# Nanobody swaps against a bacterial amidohydrolase-related domain-containing protein

Target, an amidohydrolase-related domain-containing protein from bacteria: MRYFDINAWLGEWPFRSLRDNTPDALIARLERAGIGSAAVSQIEGMFHRHPQPANEKLAVAVAPHPDKLVPIATINPRFPKWEVDLTRCQEDLGMRGVRLFPQYHDYPVDGPEGRRVIGACRERGLPVFIPHRVEDVRQRNWMDPGRVVDLNQVANVISSEPEATVVIPNARSLASTPLLNRREIRDQSWYFDLSLAEVHYVLHQSVDRMTDLAEFIEQGGEQHLLFGTHAPFSYPSAARVKSAVLPVNAETLEDICYNRAAQILGL

Starting nanobody, numbered sequentially along the chain: DVQLVESGGGLVQPGGSLRLSCAASESISKNMLIAWYRQGPGEQRELVAVIVNEELIKYADSVKGRFTISRDNAKNMVYLLMSNLRPEDTAVYYCNRGAGSPWGQGTQVTVSS

Backbone model:
């Protein structure tokens, strides 16, 4: 089984120390868990009004690892001339997607700024990553301004951009998600990753009590799943354990763990 | 996607020089990230040099002071000038735009006495 981690990070988190947050260390950590490649973003971009210096740093950081690390740009649609940055990232730097931080860059994802950047990504054939959260609520620092991104707002923008590809890392409670329950978007190209789904049961060695992923799959949600770890915020082995217990056939598991991510990123 | 084609490899004695060429199939930006990689026999492919923009060029430690990456935007070319070549520089050399981009055929460099 091949594994592609859709949701990994490089750089510094200002609210706590992260281990294995450099390219070589992250790769070694992922490989110990049997994960051969990852999509990565530079953490610092979410904390800057102008995130492009973080994107330039990311491009340099991944250059030694072209078969293992796929860069995902950070774009702030509130920064003037963000379209120039988007063109630079896609056309010059080889970025394979765009990650948004509506809560850190202070805009509603379904407002004018969010719709414009998501529309621009759709026109360019770039997937858009909209993390539901960054830090898990159990470790979130009181000074961290990031609140969860409202999944009803994400559903609104998906409805308005039916040909966009939208990845939503770090969601929980997938079986009750507004995305699966809205018939007009149910079959559109939106995806959750495994990173924080039911992670508590994995960390406390009680995977037999995990029901949310099974219920989501029973409702027909398996086409909307991607393998992801949230490394280095989280342990990559937790996502591997979740993938081993998913109630899906082998072909579907290969799609979740590798093939779907490769298709989304144009690999 | 822009296709990149490597050329300029060959057999050279230790201490010699070669210039590798990376030809782009269409006009490329003067700021497009282009990198050279190499893969020796039984080895993993490794970064040799990267040109990110006019002001940012980086080299692997093993080639610093001996190799020079450069760009000629009028000709849509990126070059790797290799000087003071050593037997351990023997490899297939590739140019590439970054992760997810397809690899070319490469160009063989053999440094042998």
């Amino acid at each position: 089984m091949r594994y592609f981690d859709i949701n990994a990070w490089l750089g510094e988190w200002p609210f706590r120390s992260l281990r294995d947050n450099t390219p070589d260390a992250l790769i070694a950590r992922l490989e110990r868990a049997g994960i051969g490649s990852a999509a990565v973003s530079q953490i610092e971009g979410m904390f800057h009004r102008h995130p492009q210096p973080a994107n330039e740093k990311l491009a340099v950081a991944v250059a030694p690892h072209p078969d293992k690390l796929v860069p995902i740009a950070t774009i702030n649609p509130r920064f003037p001339k963000w379209e120039v940055d988007l063109t630079r990232c896609q056309e010059d730097l080889g970025m394979r997607g765009v990650r948004l931080f509506p809560q850190y860059h202070d805009y509603p994802v379904d407002g004018p700024e969010g719709r414009r950047v998501i529309g621009a990504c759709r026109e360019r054939g770039l997937p858009v990553f909209i993390p539901h959260r960054v830090e898990d609520v159990r470790q979130r620092n009181w000074m961290d301004p990031g609140r969860v991104v409202d999944l009803n707002q994400v559903a609104n923008v998906i409805s308005s951009e039916p040909e966009a590809t939208v990845v939503i890392p770090n969601a929980r409670s997938l079986a009750s998600t507004p995305l699966l329950n809205r018939r007009e978007i149910r079959d559109q190209s939106w995806y959750f990753d495994l990173s924080l789904a039911e992670v508590h049961y994995v960390l406390h060695q009680s995977v037999d009590r995990m029901t949310d992923l099974a219920e989501f799959i029973e409702q027909g949600g398996e086409q909307h799943l991607l393998f992801g770890t949230h490394a280095p915020f989280s342990y990559p082995s937790a996502a591997r354990v979740k993938s081993a217990v998913l109630p899906v056939n082998a072909e579907t598991l290969e799609d979740i763990c590798y093939n779907r991510a490769a298709q989304i990123l144009g690999l | 996607d822009v296709q990149l084609v490597e050329s300029g490899g060959g057999l050279v004695q230790p201490g010699g020089s070669l210039r590798l060429s990376c030809a782009a199939s269409e006009s490329i930006s003067k700021n497009m990230l282009i990198a050279w990689y190499r893969q020796g026999p039984g080895e993993q492919r490794e970064l040799v040099a990267v040109i990110v923009n006019e002001e940012l060029i980086k080299y692997a430690d093993s080639v610093k002071g001996r190799f020079t990456i450069s760009r000629d935007n009028a000709k849509n070319m990126v070059y790797l000038l290799m000087s003071n070549l050593r037997p351990e520089d023997t490899a297939v050399y590739y140019c590439n735009r970054g992760a997810g981009s397809p690899w070319g055929q490469g160009t063989q460099v053999t440094v042998s006495s």

All structures and binding effects described here were computed, and none was measured.

1. The first mutant changed the nanobody's leucine 33 to phenylalanine. This CDR1 leucine rested against the target's helical Ala59, and its backbone hydrogen-bonded to that of target Asp92. The predicted effect was strongly negative, so the starting sequence remained the working design. The ring kept those contacts and also reached target Ala63 and Leu93, while the nanobody's CDR3 contacts shifted. A rigid ring may have been too bulky to fit between these helices without disturbing the rest of the interface.

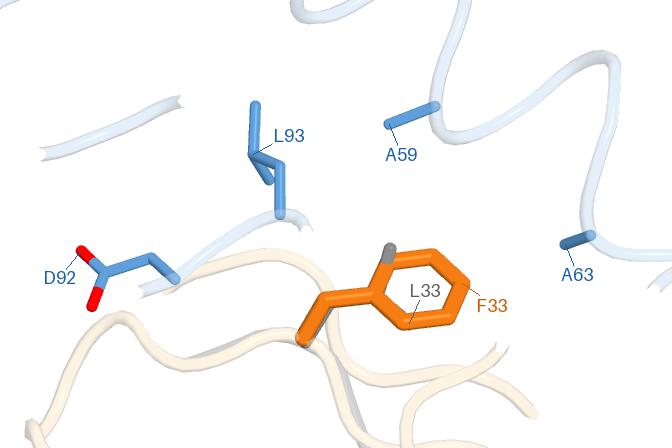
Leucine 33 to phenylalanine, with the old side chain in gray, the new one in orange and target Ala59, Ala63, Asp92 and Leu93 in blue. In every panel, a dashed line is a polar contact in that particular model; a bond that most other predictions lack is treated as absent in the text.

2. The same position, beside target Ala59 and Asp92, was next changed from leucine 33 to aspartate. This mutant scored far below the working design and was dropped. Its binding pose could not be placed reliably. A carboxylate would probably be costly to bury in a nonpolar spot with an acidic target residue close by.

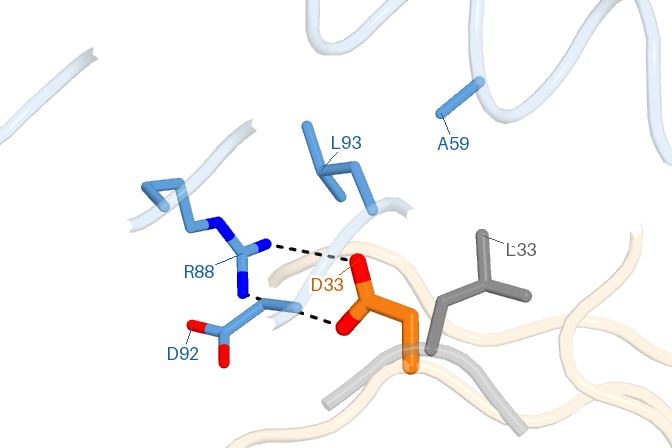
Leucine 33 to aspartate, with target Ala59, Arg88, Asp92 and Leu93.

3. In CDR2, the swap was lysine 58 to tyrosine. The lysine lay against Val60 on a target helix. Predicted affinity was lower, and lysine stayed. Tyrosine touched the same valine and found no new partner, so the contacts did not explain the drop.

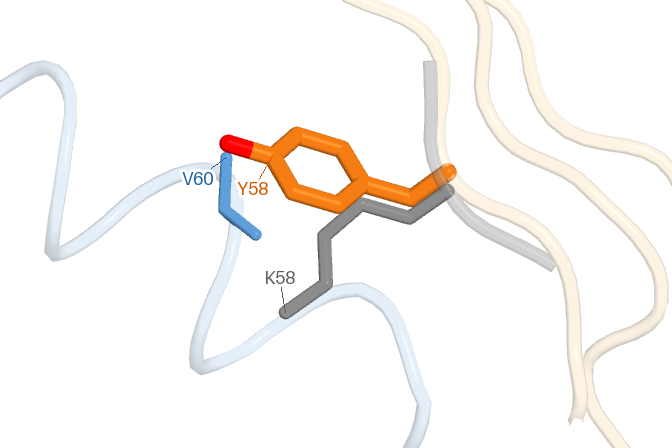
Lysine 58 to tyrosine, with target Val60.

4. This mutant changed serine 29 to aspartate in CDR1, where the serine had a hydrogen bond with target Asp92. It scored well below the working design and was not kept. The new aspartate sat against Asp92 without that bond. Trading a hydrogen bond for repulsion between neighbouring negative charges was the likely cause.

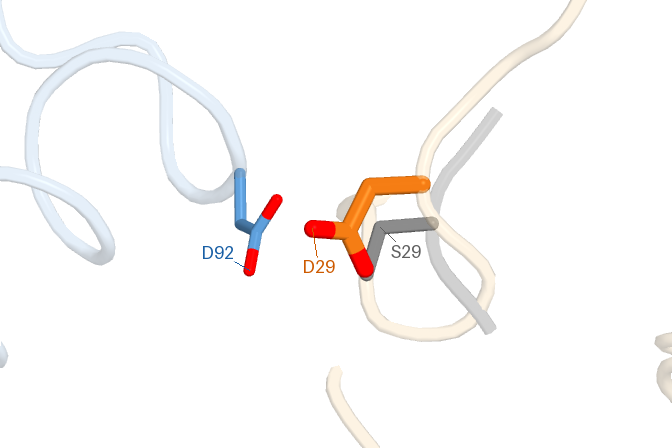
Serine 29 to aspartate, with target Asp92.

5. Also in CDR1, the swap was asparagine 31 to phenylalanine. The asparagine used its backbone to hydrogen-bond with Arg88 on a target helix. The predicted effect was negative, and the swap was set aside. The ring leaned on Arg88, but the hydrogen bond was gone. Nanobody Leu56 gained contact with target Glu56, while nanobody Ala99 lost target Val70 and nanobody Trp103 lost target Asp67. These distant changes suggested that a hydrophobic replacement unsettled the pose.

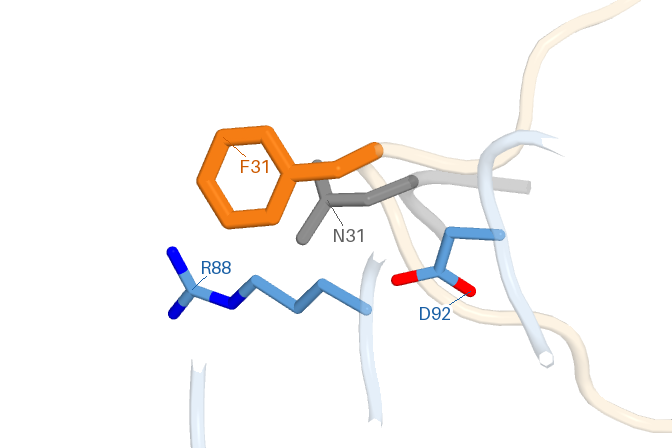
Asparagine 31 to phenylalanine, with target Arg88 and Asp92.

6. In CDR3, the swap was arginine 97 to glycine. The arginine donated a hydrogen bond to the backbone of target Glu91. The mutant scored below the working design, which was retained. Glycine made no lasting contact with the target. A salt bridge appeared between nanobody Asp1 and target Arg96, but apparently did not make up for the missing bond.

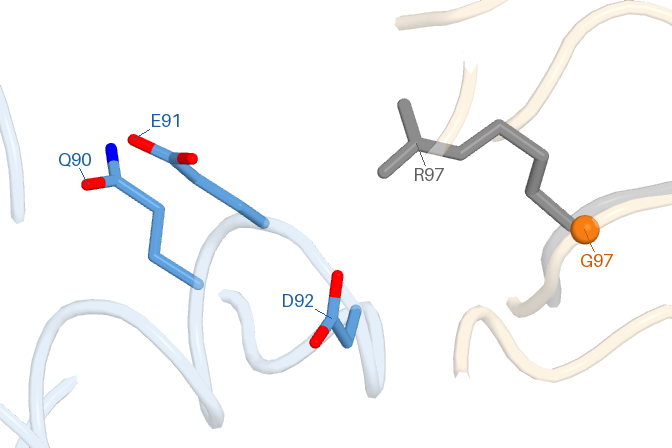
Arginine 97 to glycine, with target Gln90, Glu91 and Asp92.

7. The next swap was leucine 33 to methionine, at the CDR1 position that touched target Ala59 and paired backbones with Asp92. Predicted affinity was higher, and this mutant became the working design. Methionine kept both contacts and extended to target Ala63 and Leu93, and the backbone of nanobody Val52 gained a hydrogen bond to target Arg88. Phenylalanine had reached the same nonpolar residues, so shape was probably the difference: a slim, flexible chain could adapt to the space where a ring could not.

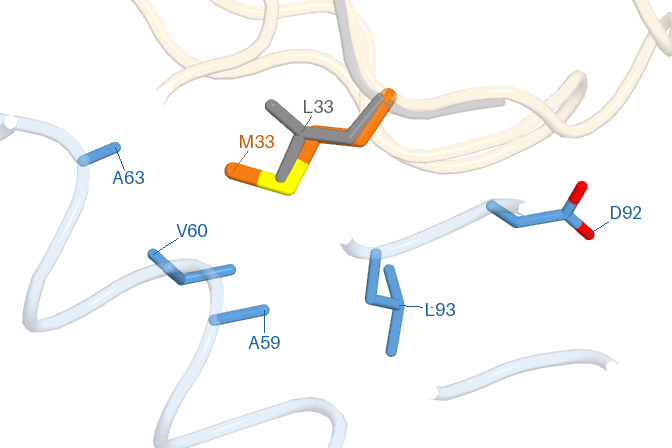
Leucine 33 to methionine, with target Ala59, Val60, Ala63, Asp92 and Leu93.

8. With Met33 carried forward, the swap was serine 29 to lysine. In this working design the serine only grazed target Asp92. The predicted effect was negative, so serine was kept. Lysine formed a salt bridge with target Glu91, and nanobody Val50 and Leu56 settled against target Ala63 and Val60. An exposed salt bridge often gains little over contact with water, and the long chain may have suited this spot less well than a small hydroxyl.

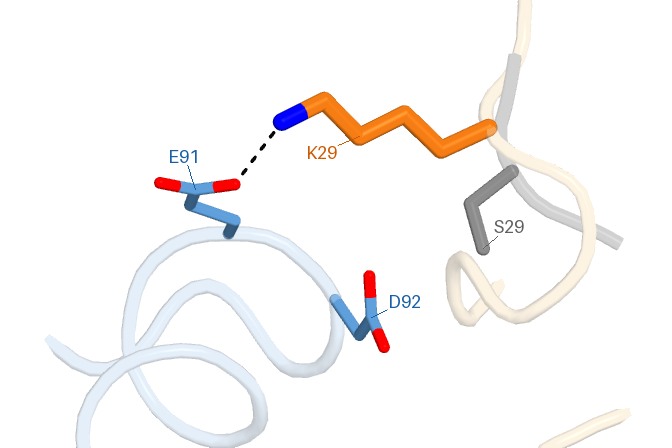
Serine 29 to lysine, with target Glu91 and Asp92.

9. This mutant changed alanine 99 to arginine in CDR3. The alanine sat against Pro71 on a target strand, with a backbone hydrogen bond to target Arg96. Predicted affinity was much lower, and the swap was discarded. Arginine kept that bond, added bonds to the backbone of target Pro66 and Asp67, and touched Asp67, Val70 and Leu267. However, it left Pro71, and nanobody Trp103 lost its hold on Asp67. The large side chain seemed to make its contacts at the expense of existing ones.

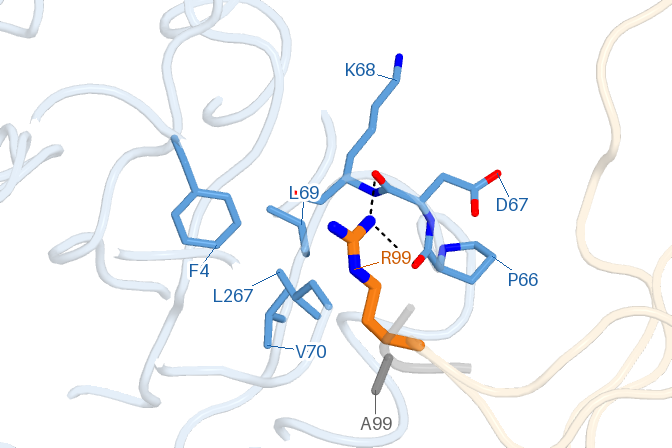
Alanine 99 to arginine, with target Phe4, Pro66, Asp67, Lys68, Leu69, Val70 and Leu267.

10. The CDR1 residue whose backbone bonded to target Arg88 was changed from asparagine 31 to leucine. The predicted effect was large and negative, leaving the working design as it was. The backbone bond survived, nanobody Leu56 gained contact with target Val60, and nanobody Trp103 no longer lay against target Asp67. These changes hardly explained so large a drop. Since phenylalanine had also scored lower, the polar asparagine may have helped to shape the loop.

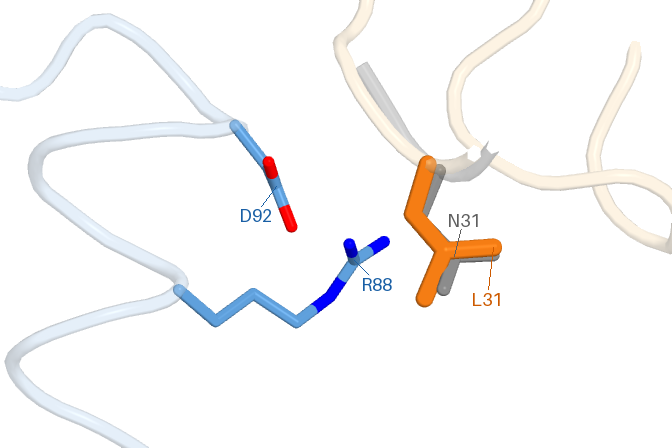
Asparagine 31 to leucine, with target Arg88 and Asp92.

11. Here the swap was arginine 97 to tryptophan, at the CDR3 residue bonded to the backbone of target Glu91. The mutant scored below the working design and went no further. Tryptophan rested on Gly94 in a target loop but made no bond to Glu91. Together with the glycine result, this suggested that arginine's long reach and polar tip mattered more than bulk.

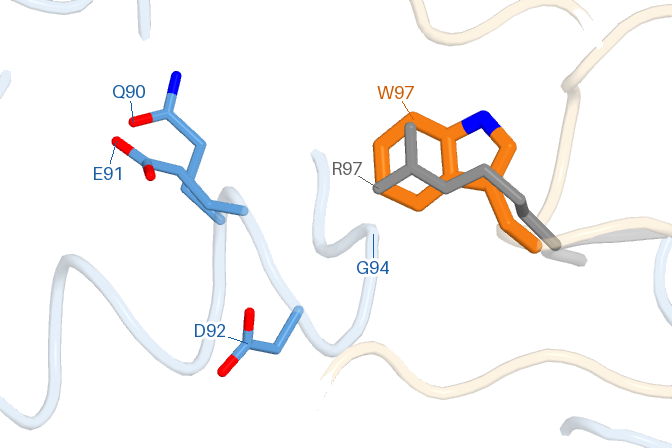
Arginine 97 to tryptophan, with target Gln90, Glu91, Asp92 and Gly94.

12. In CDR2, the swap was valine 52 to tryptophan. The valine's backbone hydrogen-bonded to target Arg88. Predicted affinity fell sharply, and valine stayed. Tryptophan touched target Val60 but gave up that bond. Nanobody Met33 lost target Ala59 and Leu93, and nanobody Leu47 lost target Ala63, although nanobody Ser101 gained a bond to target Arg96. The large ring probably pushed its neighbours away from the helices.

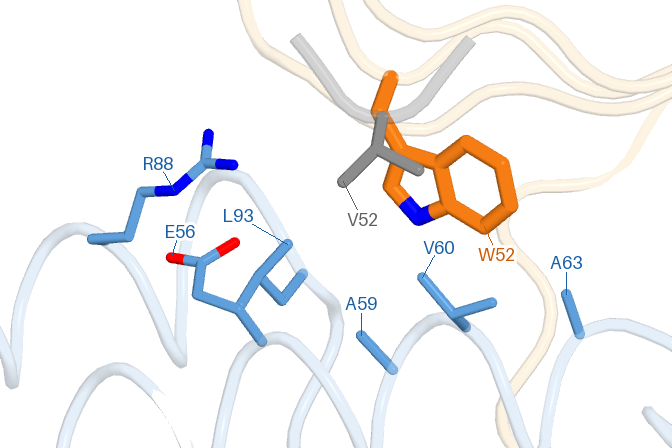
Valine 52 to tryptophan, with target Glu56, Ala59, Val60, Ala63, Arg88 and Leu93.

13. The next mutant changed serine 29 to phenylalanine, where the nanobody lightly brushed target Asp92. It scored below the working design and was dropped. The ring found no consistent partner, though nanobody Leu56 gained contact with target Val60. This acidic edge of the target apparently offered little to a hydrophobic group. Acidic, basic and aromatic replacements had now all scored below serine.

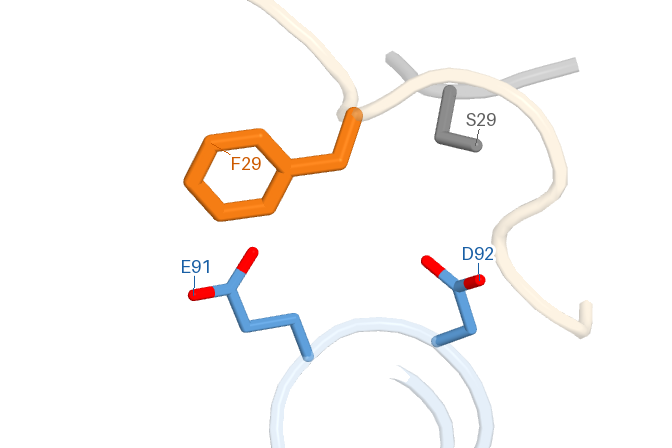
Serine 29 to phenylalanine, with target Glu91 and Asp92.

14. In CDR2, the swap was leucine 56 to phenylalanine. The leucine made only marginal contact with target Val60. The predicted effect was negative, and leucine was retained. Phenylalanine did not engage the target in any sustained way, so the swap may simply have exposed more nonpolar surface to water.

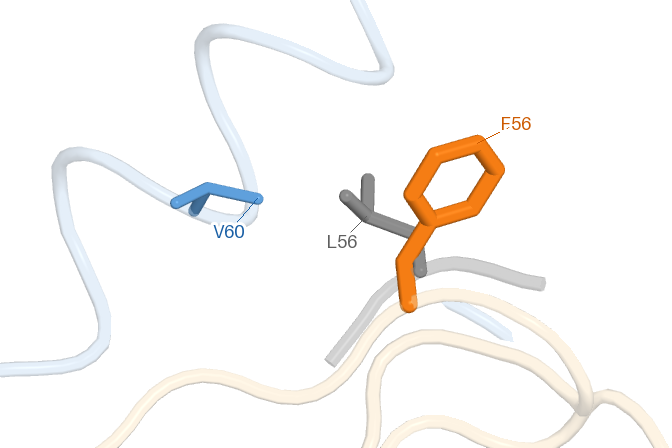
Leucine 56 to phenylalanine, with target Val60.

15. This mutant changed glycine 100 to methionine in CDR3. The glycine's backbone hydrogen-bonded to that of Pro66 in a target loop. The mutant scored above the working design and replaced it, carrying both Met33 and Met100. The backbone bond remained, and the new side chain nestled among target Phe4, Ser37, Asp67, Val70 and Leu267. Nanobody Ala99 also came to rest against target Arg96, and nanobody Ser101 hydrogen-bonded to it. Methionine likely filled a largely hydrophobic pocket that glycine had left empty.

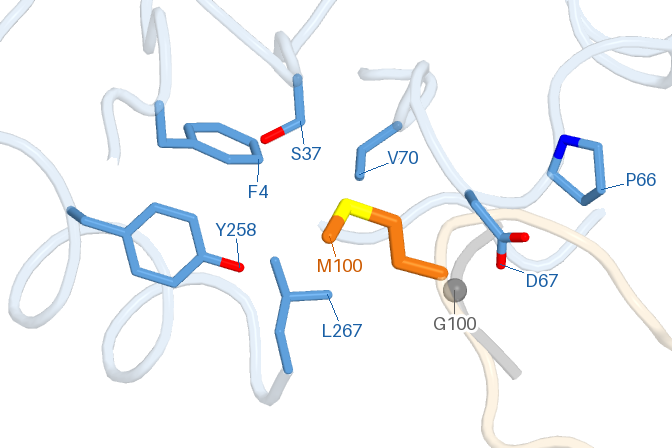
Glycine 100 to methionine, with target Phe4, Ser37, Pro66, Asp67, Val70, Tyr258 and Leu267.

16. Next to Met100, the swap was alanine 99 to valine. The alanine touched target Pro71 and Arg96 and bonded to the latter through its backbone. Predicted affinity was lower, so alanine stayed. Valine kept these contacts and added target Val70 and Gly94. However, nanobody Met100 moved from target Phe4 and Ser37 toward Lys68, and nanobody Met33 lost target Leu93. As with arginine, extra bulk appeared to displace other side chains.

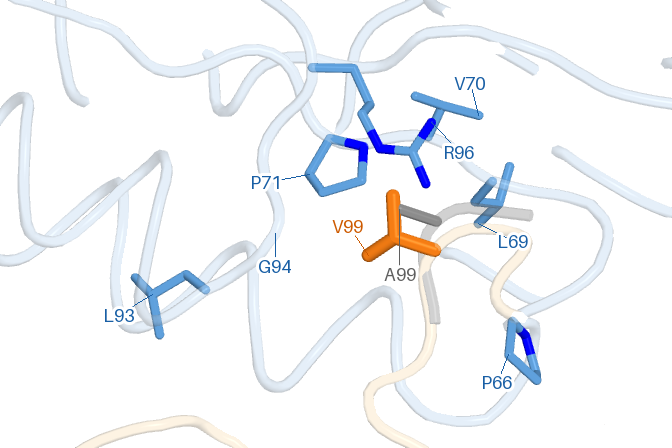
Alanine 99 to valine, with target Pro66, Leu69, Val70, Pro71, Leu93, Gly94 and Arg96.

17. The same CDR3 residue, seated against target Pro71 and Arg96, was changed from alanine 99 to glycine. This mutant scored far below the working design and was not adopted. Glycine only skimmed target Pro66 and Arg96, and the backbone bond disappeared. Nanobody Met100 lost target Phe4 and Ser37, and nanobody Arg45 lost its salt bridge to target Asp67, while new contacts formed around CDR2. Alanine's methyl group probably anchored the loop, with larger side chains crowding it and glycine leaving it too loose.

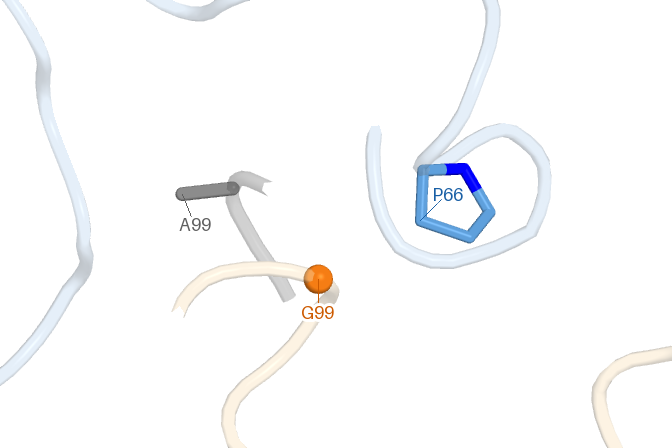
Alanine 99 to glycine, with the old nanobody superimposed on the new pose and target Pro66 shown.

The best design combined leucine 33 to methionine with glycine 100 to methionine. It scored far above the starting nanobody, and its interface was predicted with confidence.

Final sequence: DVQLVESGGGLVQPGGSLRLSCAASESISKNMMIAWYRQGPGEQRELVAVIVNEELIKYADSVKGRFTISRDNAKNMVYLLMSNLRPEDTAVYYCNRGAMSPWGQGTQVTVSS

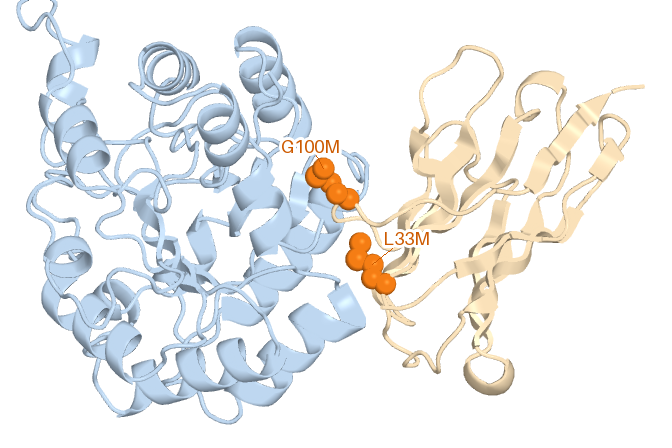
The whole final complex, with the target in pale blue, the nanobody in pale orange and the side chains that differ from the start as orange spheres.

For this target, the predictions favored flexible hydrophobic side chains at two nanobody positions. Met33 lay against target Ala59 and Leu93, and Met100 occupied the pocket around target Phe4, Val70 and Leu267. Both kept a backbone hydrogen bond to the target, with Asp92 and Pro66 respectively.

Around these, the predictions favored keeping the nanobody's small Ala99 against target Pro71 and Arg96, and its long, polar Arg97 bonded to the Glu91 backbone. They also favored small polar residues at positions 29 and 31, near target Asp92 and Arg88, along with Val52, Leu56 and Lys58 in CDR2. The nanobody's framework residues Tyr37, Arg45, Leu47 and Trp103 held the target stretch from Ala63 to Asp67, though they were never varied.

The modelled results argued against acidic side chains near target Asp92, hydrophobic replacements at nanobody position 31, and anything larger or smaller than alanine at position 99. Every aromatic swap tried lowered predicted affinity, and new contacts tended not to pay when they displaced existing ones.